The starting design is a nanobody modelled against a bacterial SCP2 domain-containing protein.

Target sequence: MRFLTAEWVDALDAALDAAHDVAEATRGIELVVQQEIHFAPEGDSAFHMSFQRGRVSARHGRHAEPDICFSQDYDTAVAIATGRLSAQTAFLQHRLRVQGDVVRLLEYQGALARVADVFAQLRENTEY

Starting nanobody: EVQLVESGGGLVQAGGSLRLSCVASGITISTNTMAWYRQPPGNERDWVATIVRSVTLYADSVKGRFTVSRDNAKNTLYLQMNSLEPEDTATYYCWDKENDIWGQGTLVTVSS

The two are predicted to dock like this:
């Protein structure tokens, strides 16, 4: 499956359902995170993740009322998804733009690191 | 009435193979995200495998040994289990994510 397509987002959603460590780490979290990716091979892409006290889902497209929005180009998204670049480093290098409730994002950053493990799980089935 | 019914469980020696079936009725599963979970005796339910559209995902513990598939004509989800080990002993459940329904489970016992 190609990265950031609707098929890829559905696979991410399914993998999030299967990740017991993500469910445990996110029990205290209510948050909607929007992802905006620019210059992907098939154009701009968007998806969002909803955290509902241990239930984490992913949906293609845009949420009506996200708490946080991340904006990045495709190459940055690939580097983060494949573990070659941290989100923190990408932010400091101005490759990742963050808008919204940054205080809650900082509060939750330890738990959100467990979500990165799910992206690694999808890597062998993903075409970048 | 909507149902998922698992079958094909049983007793098998280590190194052996089983194929589990999950027959759906009252719904069509051809495009649904479907999964297999297992519950070892005295433990929590663990994820085994998922099929989403054309993509299959596997827990590390079963990769290379288990294969999930479906037959749309029979409205049936399958789990082919090869090279079975005693730690694969569990009740196996199928799950339809779209309708949030589970089957009743089928017991697999792997003897050493």
């Amino acid at each position: 499956m190609r990265f950031l397509t609707a098929e890829w987002v559905d696979a991410l959603d399914a993998a999030l359902d299967a990740a017991h460590d993500v469910a445990e780490a996110t029990r205290g979290i209510e948050l909607v995170v929007q992802q905006e990716i620019h210059f992907a091979p098939e154009g701009d892409s968007a998806f969002h993740m909803s955290f509902q006290r241990g239930r984490v889902s992913a949906r293609h497209g845009r949420h009506a009322e996200p708490d946080i929005c991340f904006s990045q180009d495709y190459d940055t998204a690939v580097a983060i998804a494949t573990g070659r670049l941290s989100a923190q480093t990408a932010f400091l290098q101005h490759r990742l733009r963050v808008q919204g409730d940054v205080v809650r994002l900082l509060e939750y950053q330890g738990a959100l690191a467990r979500v990165a493990d799910v992206f690694a799980q999808l890597r062998e089935n993903t075409e970048y | 009435e909507v149902q998922l019914v698992e079958s094909g469980g049983g007793l098998v020696q280590a190194g052996g193979s089983l194929r589990l079936s999950c027959v759906a009725s009252g719904i069509t599963i051809s495009t649904n995200t479907m999964a297999w979970y297992r519950q070892p005796p005295g433990n929590e339910r663990d994820w085994v495998a998922t099929i989403v559209r054309s993509v299959t995902l596997y827990a590390d513990s079963v990769k290379g040994r288990f294969t999930v598939s479906r037959d749309n004509a029979k409205n049936t989800l399958y789990l082919q289990m090869n090279s079975l080990e005693p730690e694969d002993t569990a009740t196996y459940y199928c799950w339809d994510k779209e309708n949030d329904i589970w089957g009743q489970g089928t017991l697999v016992t792997v003897s050493s």

Residues are numbered sequentially along each chain, without an antibody numbering scheme. Every structure and binding outcome described here is computed, not measured.

The nanobody lies along an acidic, alanine-rich helical face of the target. In its CDR2 loop, V52 rests against target D10 and A11, R53 forms a salt bridge with D10, and S54 hydrogen-bonds to E7, while V55 and L57 reach target M1, N125 and L122. In CDR3, W95 leans on target D17, and K97 pairs with D13 and D17. The framework joins in, with R45 at target H20, W47 at A18 and K63 at E124. Each candidate mutates the running best, which is initially this design.

## Candidate 1

Problem: What does V52->G do in CDR2?

Solution: It is predicted to be harmful. Valine covers target D10 and A11, whereas glycine has no side chain, and the candidate has no reliable binding pose. Lost packing and a looser loop are plausible causes.

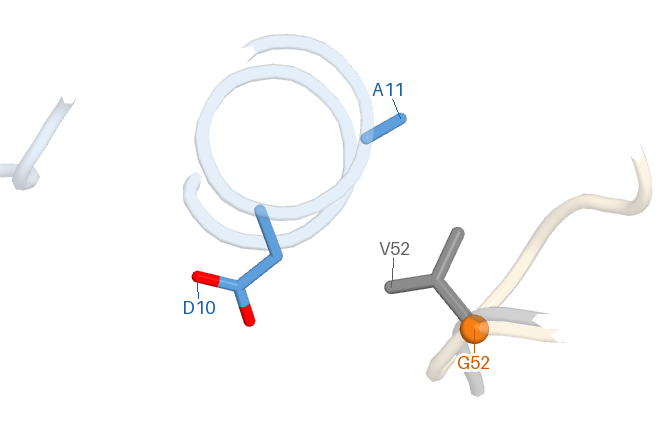
V52->G laid onto the earlier pose near target D10 and A11, with the old side chain gray, the new residue orange and the target's residues blue. Dashes in these pictures mark polar contacts in a single prediction; the text goes by what most predictions agree on, which may be fewer bonds.

## Candidate 2

Problem: How does the CDR3 pair W95->K + K97->R fare?

Solution: The pair is predicted to be harmful. It replaces the tryptophan against target D17 and the lysine bridging D13 and D17. Both new residues are positive, which ought to suit these aspartates, yet the nanobody finds no dependable placement. Neither mutation can be blamed individually.

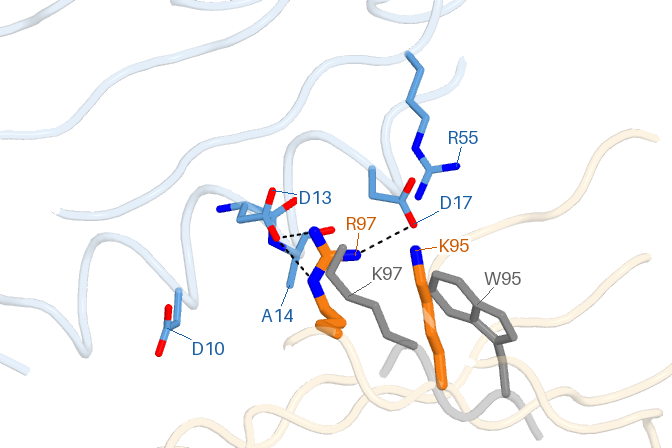
W95->K + K97->R with target D10, D13, A14, D17 and R55.

## Candidate 3

Problem: What follows from T50->V in CDR2?

Solution: The mutation is predicted to be harmful. Threonine only grazes target A14, and with the similarly sized valine the pose becomes uncertain. A hydroxyl is lost, but so faint a contact does not explain the result.

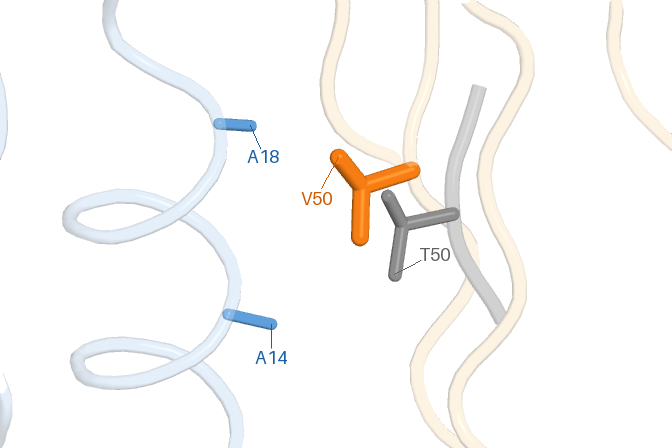
T50->V beside target A14 and A18.

## Candidate 4

Problem: What is the effect of R53->L in CDR2?

Solution: This is predicted to be harmful. Arginine lies against target E7 and pairs its charge with D10. Leucine offers these acids neither charge nor hydrogen bonds, which may be why no convincing pose emerges.

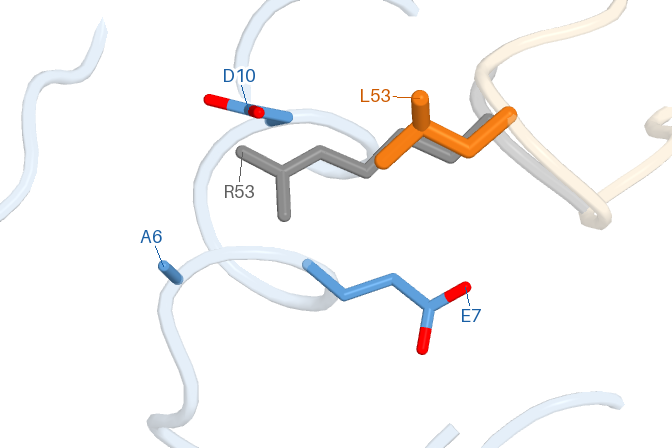
R53->L laid onto the earlier pose near target A6, E7 and D10.

## Candidate 5

Problem: How does V52->I + S54->K change the CDR2 loop's fit?

Solution: Together they are predicted to be harmful. Both enlarge small residues, the valine on target D10 and A11 and the serine bonded to E7, and the binding mode becomes doubtful. Crowding at either position could be responsible, even though lysine complements the charge of E7.

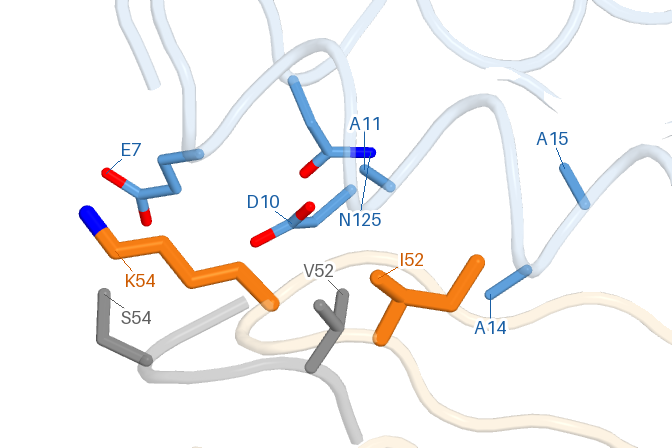
V52->I + S54->K with target E7, D10, A11, A14, A15 and N125.

## Candidate 6

Problem: What happens with V55->D in CDR2?

Solution: The change is predicted to be harmful. Valine nestles against target M1 and N125, while the aspartate version has no settled pose. A negative charge is probably costly to bury here, next to an already acidic surface.

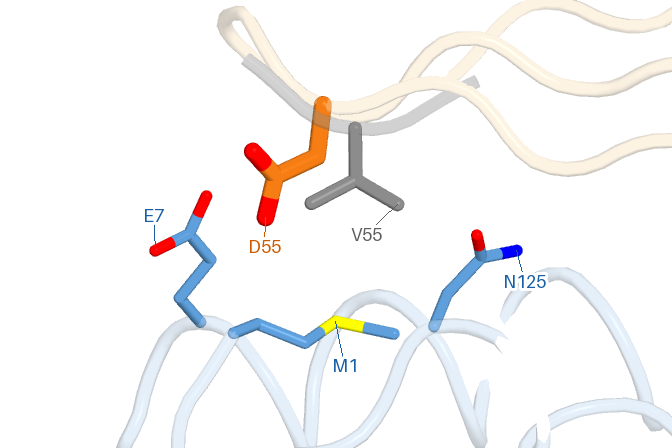
V55->D among target M1, E7 and N125.

## Candidate 7

Problem: Back in the middle of CDR2, what does R53->P do?

Solution: Proline is predicted to be harmful. Like leucine, it cannot replace arginine's polar link to target D10, and the placement is again unreliable. It may also strain the loop. The starting design is still the running best.

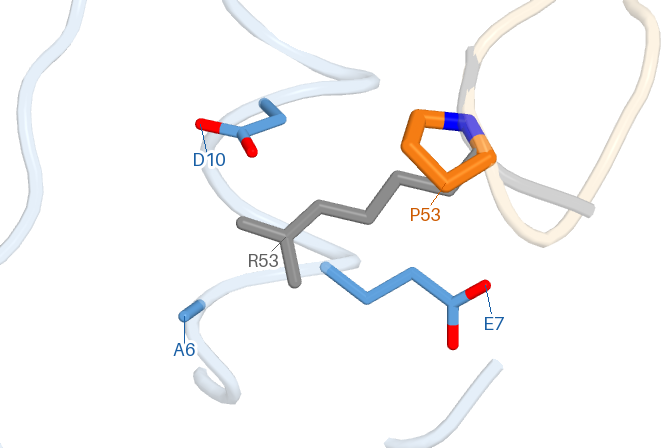
R53->P laid onto the earlier pose near target A6, E7 and D10.

## Candidate 8

Problem: What comes of M34->I + Y58->W, in CDR1 and CDR2 respectively?

Solution: The combination is predicted to be helpful and becomes the running best. M34 has no consistent contact with the target, Y58 merely brushes target Q121, and neither replacement makes a lasting contact. The interface therefore does not explain the gain. An effect on the nanobody's own shape is possible, but neither mutation can take the credit alone.

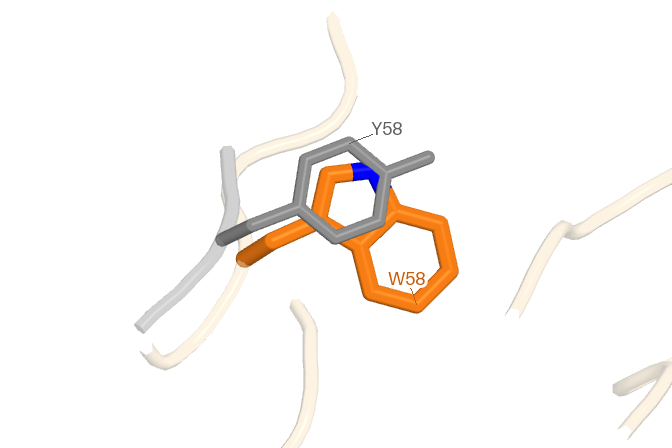
Y58->W, with no target residue close enough to be drawn.

## Candidate 9

Problem: With I34 and W58 in place, how does S54->G fare?

Solution: It is predicted to be very harmful. In the running best, S54 hydrogen-bonds to target E7 through both backbone and side chain. Glycine removes the hydroxyl and adds flexibility, which could undermine both bonds, and no trustworthy pose remains.

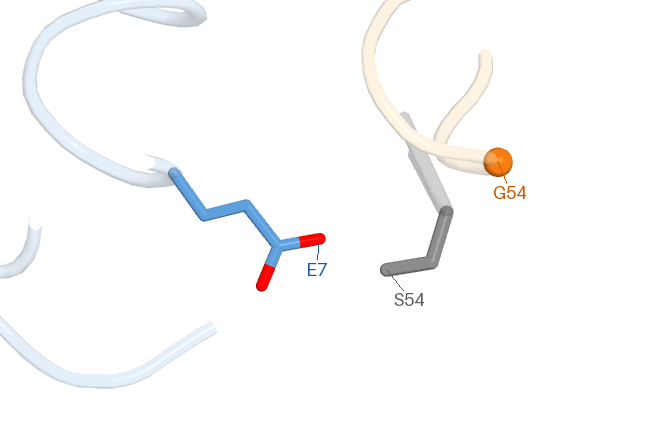
S54->G laid onto the earlier pose near target E7.

## Candidate 10

Problem: What does T50->I + K97->N do, spanning CDR2 and CDR3?

Solution: This pair is predicted to be strongly harmful. T50 only skims target A14, but K97 makes salt bridges with D13 and D17 that neutral asparagine cannot reproduce. The model no longer places the nanobody with confidence. Lost charge is a tempting explanation, though isoleucine may be just as responsible.

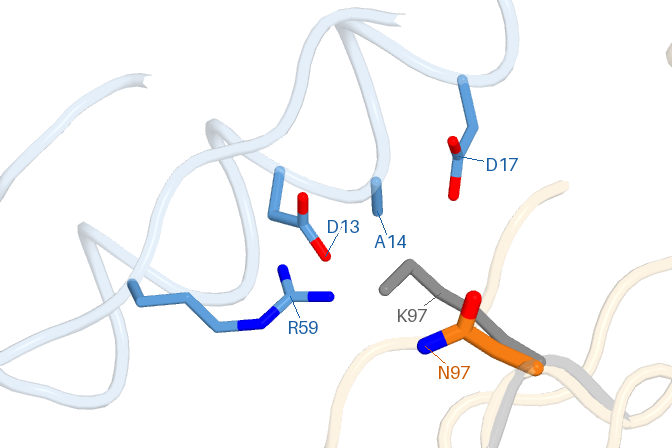
K97->N laid onto the earlier pose near target D13, A14, D17 and R59.

## Candidate 11

Problem: What is expected of W95->L in CDR3?

Solution: Leucine is predicted to be very harmful. W95 now makes only glancing contact with target D17, yet replacing it leaves the pose unresolved. A purely nonpolar side chain may be a poor neighbor for aspartate, although that contact hardly accounts for so large a loss.

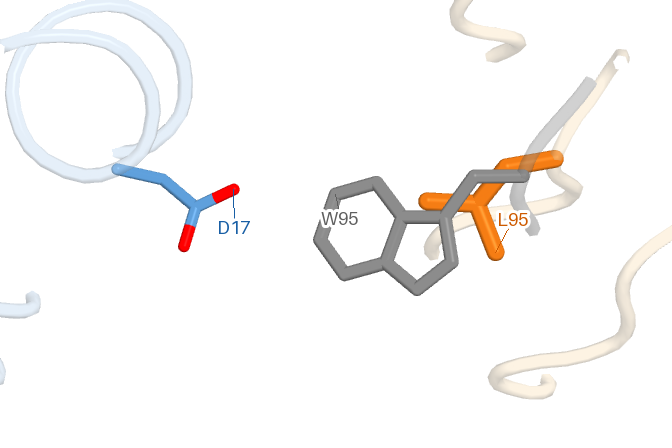
W95->L beside target D17.

## Candidate 12

Problem: How does T50->Y fare in CDR2?

Solution: It is predicted to be helpful, and Y50 joins the running best. Where threonine scarcely reaches target A14, tyrosine lies across A14, D17 and A18 and hydrogen-bonds to D17. The small alanines seem to leave room for a flat ring with a polar tip.

The surrounding contacts shift too. Nanobody D46 gains a hydrogen bond to target H20, W47 gains one to the backbone of A18, and L57 settles on A14, while K97 gives up its salt bridge with D17.

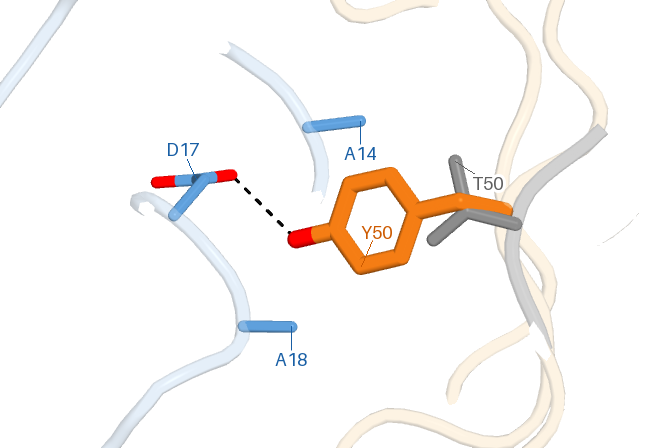
T50->Y with target A14, D17 and A18.

## Candidate 13

Problem: What happens when the same position undergoes Y50->I?

Solution: The swap is predicted to be severely harmful. Isoleucine keeps the contact with target A14 but loses D17 and A18, and the new contacts of nanobody D46, W47 and L57 disappear. L57 meets target L122, and K97 touches A14 and regains its bridge to D17, without making up the loss. Taken with the valine result, this suggests that position 50 needs reach and a polar group beyond simple hydrophobicity.

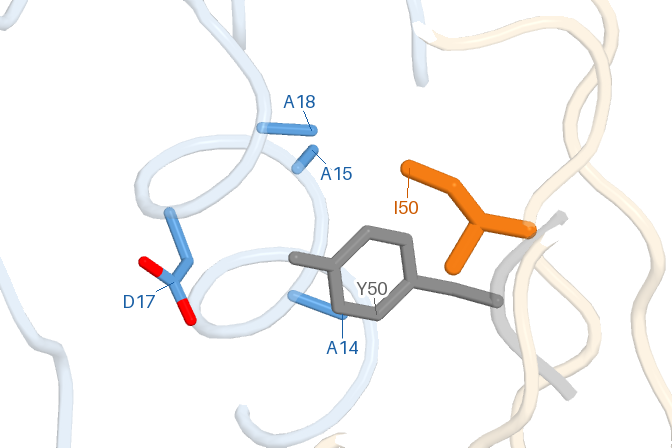
Y50->I with target A14, A15, D17 and A18.

## Candidate 14

Problem: What does S54->A do to the design carrying Y50?

Solution: Alanine is predicted to be harmful. Serine's backbone and side-chain hydrogen bonds to target E7 give way to a faint touch. Since glycine also does poorly, smallness seems insufficient here, and the hydroxyl probably matters.

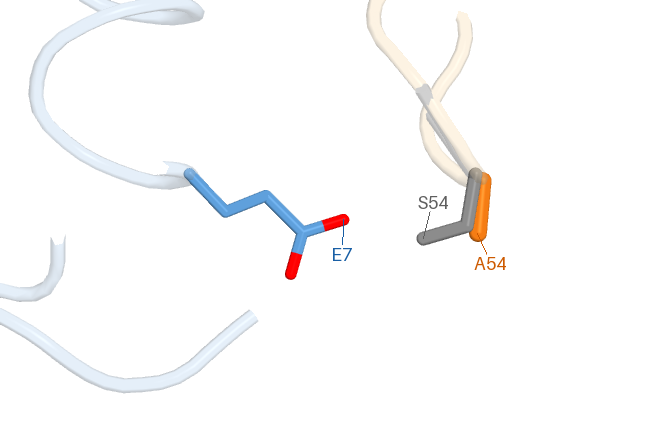
S54->A beside target E7.

## Candidate 15

Problem: What is the effect of W95->R in CDR3?

Solution: Arginine is predicted to be helpful, and R95 is carried into the running best. A marginal contact with target D17 becomes a salt bridge, which apparently outweighs nanobody K97 now lying near the like-charged target R59. The earlier W95->K does not show that any positive residue would do or that lysine cannot, because it came with K97->R and without Y50.

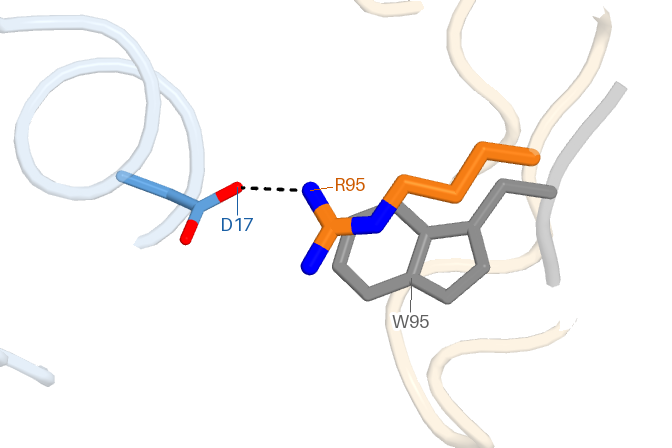
W95->R beside target D17.

## Candidate 16

Problem: How does R53->H compare in CDR2?

Solution: Histidine is predicted to be harmless, with no clear gain, so the running best keeps R53. Arginine lies against target A6 and E7 and forms a salt bridge with D10. Histidine touches E7 and D10 and hydrogen-bonds to D10, while nanobody S54 loses its backbone bond to E7. Set beside leucine and proline, tried on the starting design, this suggests that a polar partner for D10 matters more than a full charge.

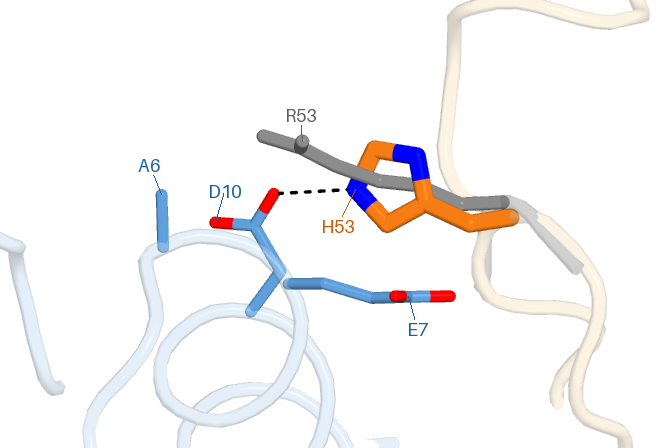
R53->H with target A6, E7 and D10.

## What the target wants

The best design overall carries M34->I + T50->Y + Y58->W + W95->R. It is predicted to bind far better than the starting design, with a confidently modelled interface.

Final nanobody: EVQLVESGGGLVQAGGSLRLSCVASGITISTNTIAWYRQPPGNERDWVAYIVRSVTLWADSVKGRFTVSRDNAKNTLYLQMNSLEPEDTATYYCRDKENDIWGQGTLVTVSS

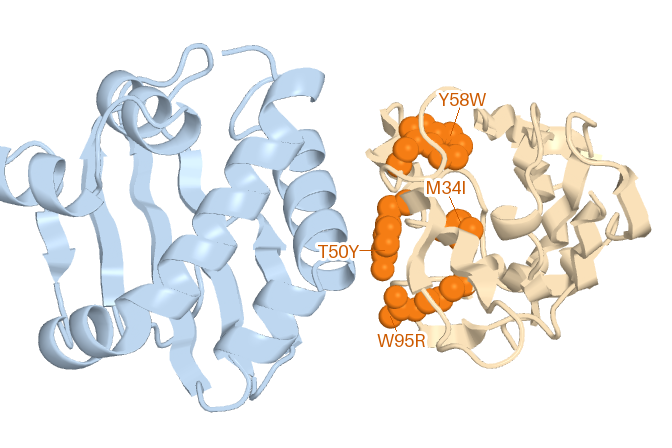
The whole final complex, with the target pale blue, the nanobody pale orange and the side chains that differ from the start as orange spheres.

The predictions favor a binder that covers the alanines of the helical face and gives its acids polar partners. On the nanobody, that means tyrosine at 50 over target A14 and A18 and bonded to D17, arginine at 95 for D17, arginine or histidine at 53 for D10, and serine at 54 for E7. Valines at 52 and 55 supply compact packing, and K97 pairs with target D13, though it is never mutated alone. Nanobody D46, W47, L57 and K63 complete the modelled interface, while I34 and W58 are favored as a pair for reasons the contacts leave open.

The predictions argue against branched nonpolar residues at 50, leucine at 53 or 95, proline at 53, glycine at 52 or 54, alanine at 54, and aspartate at 55.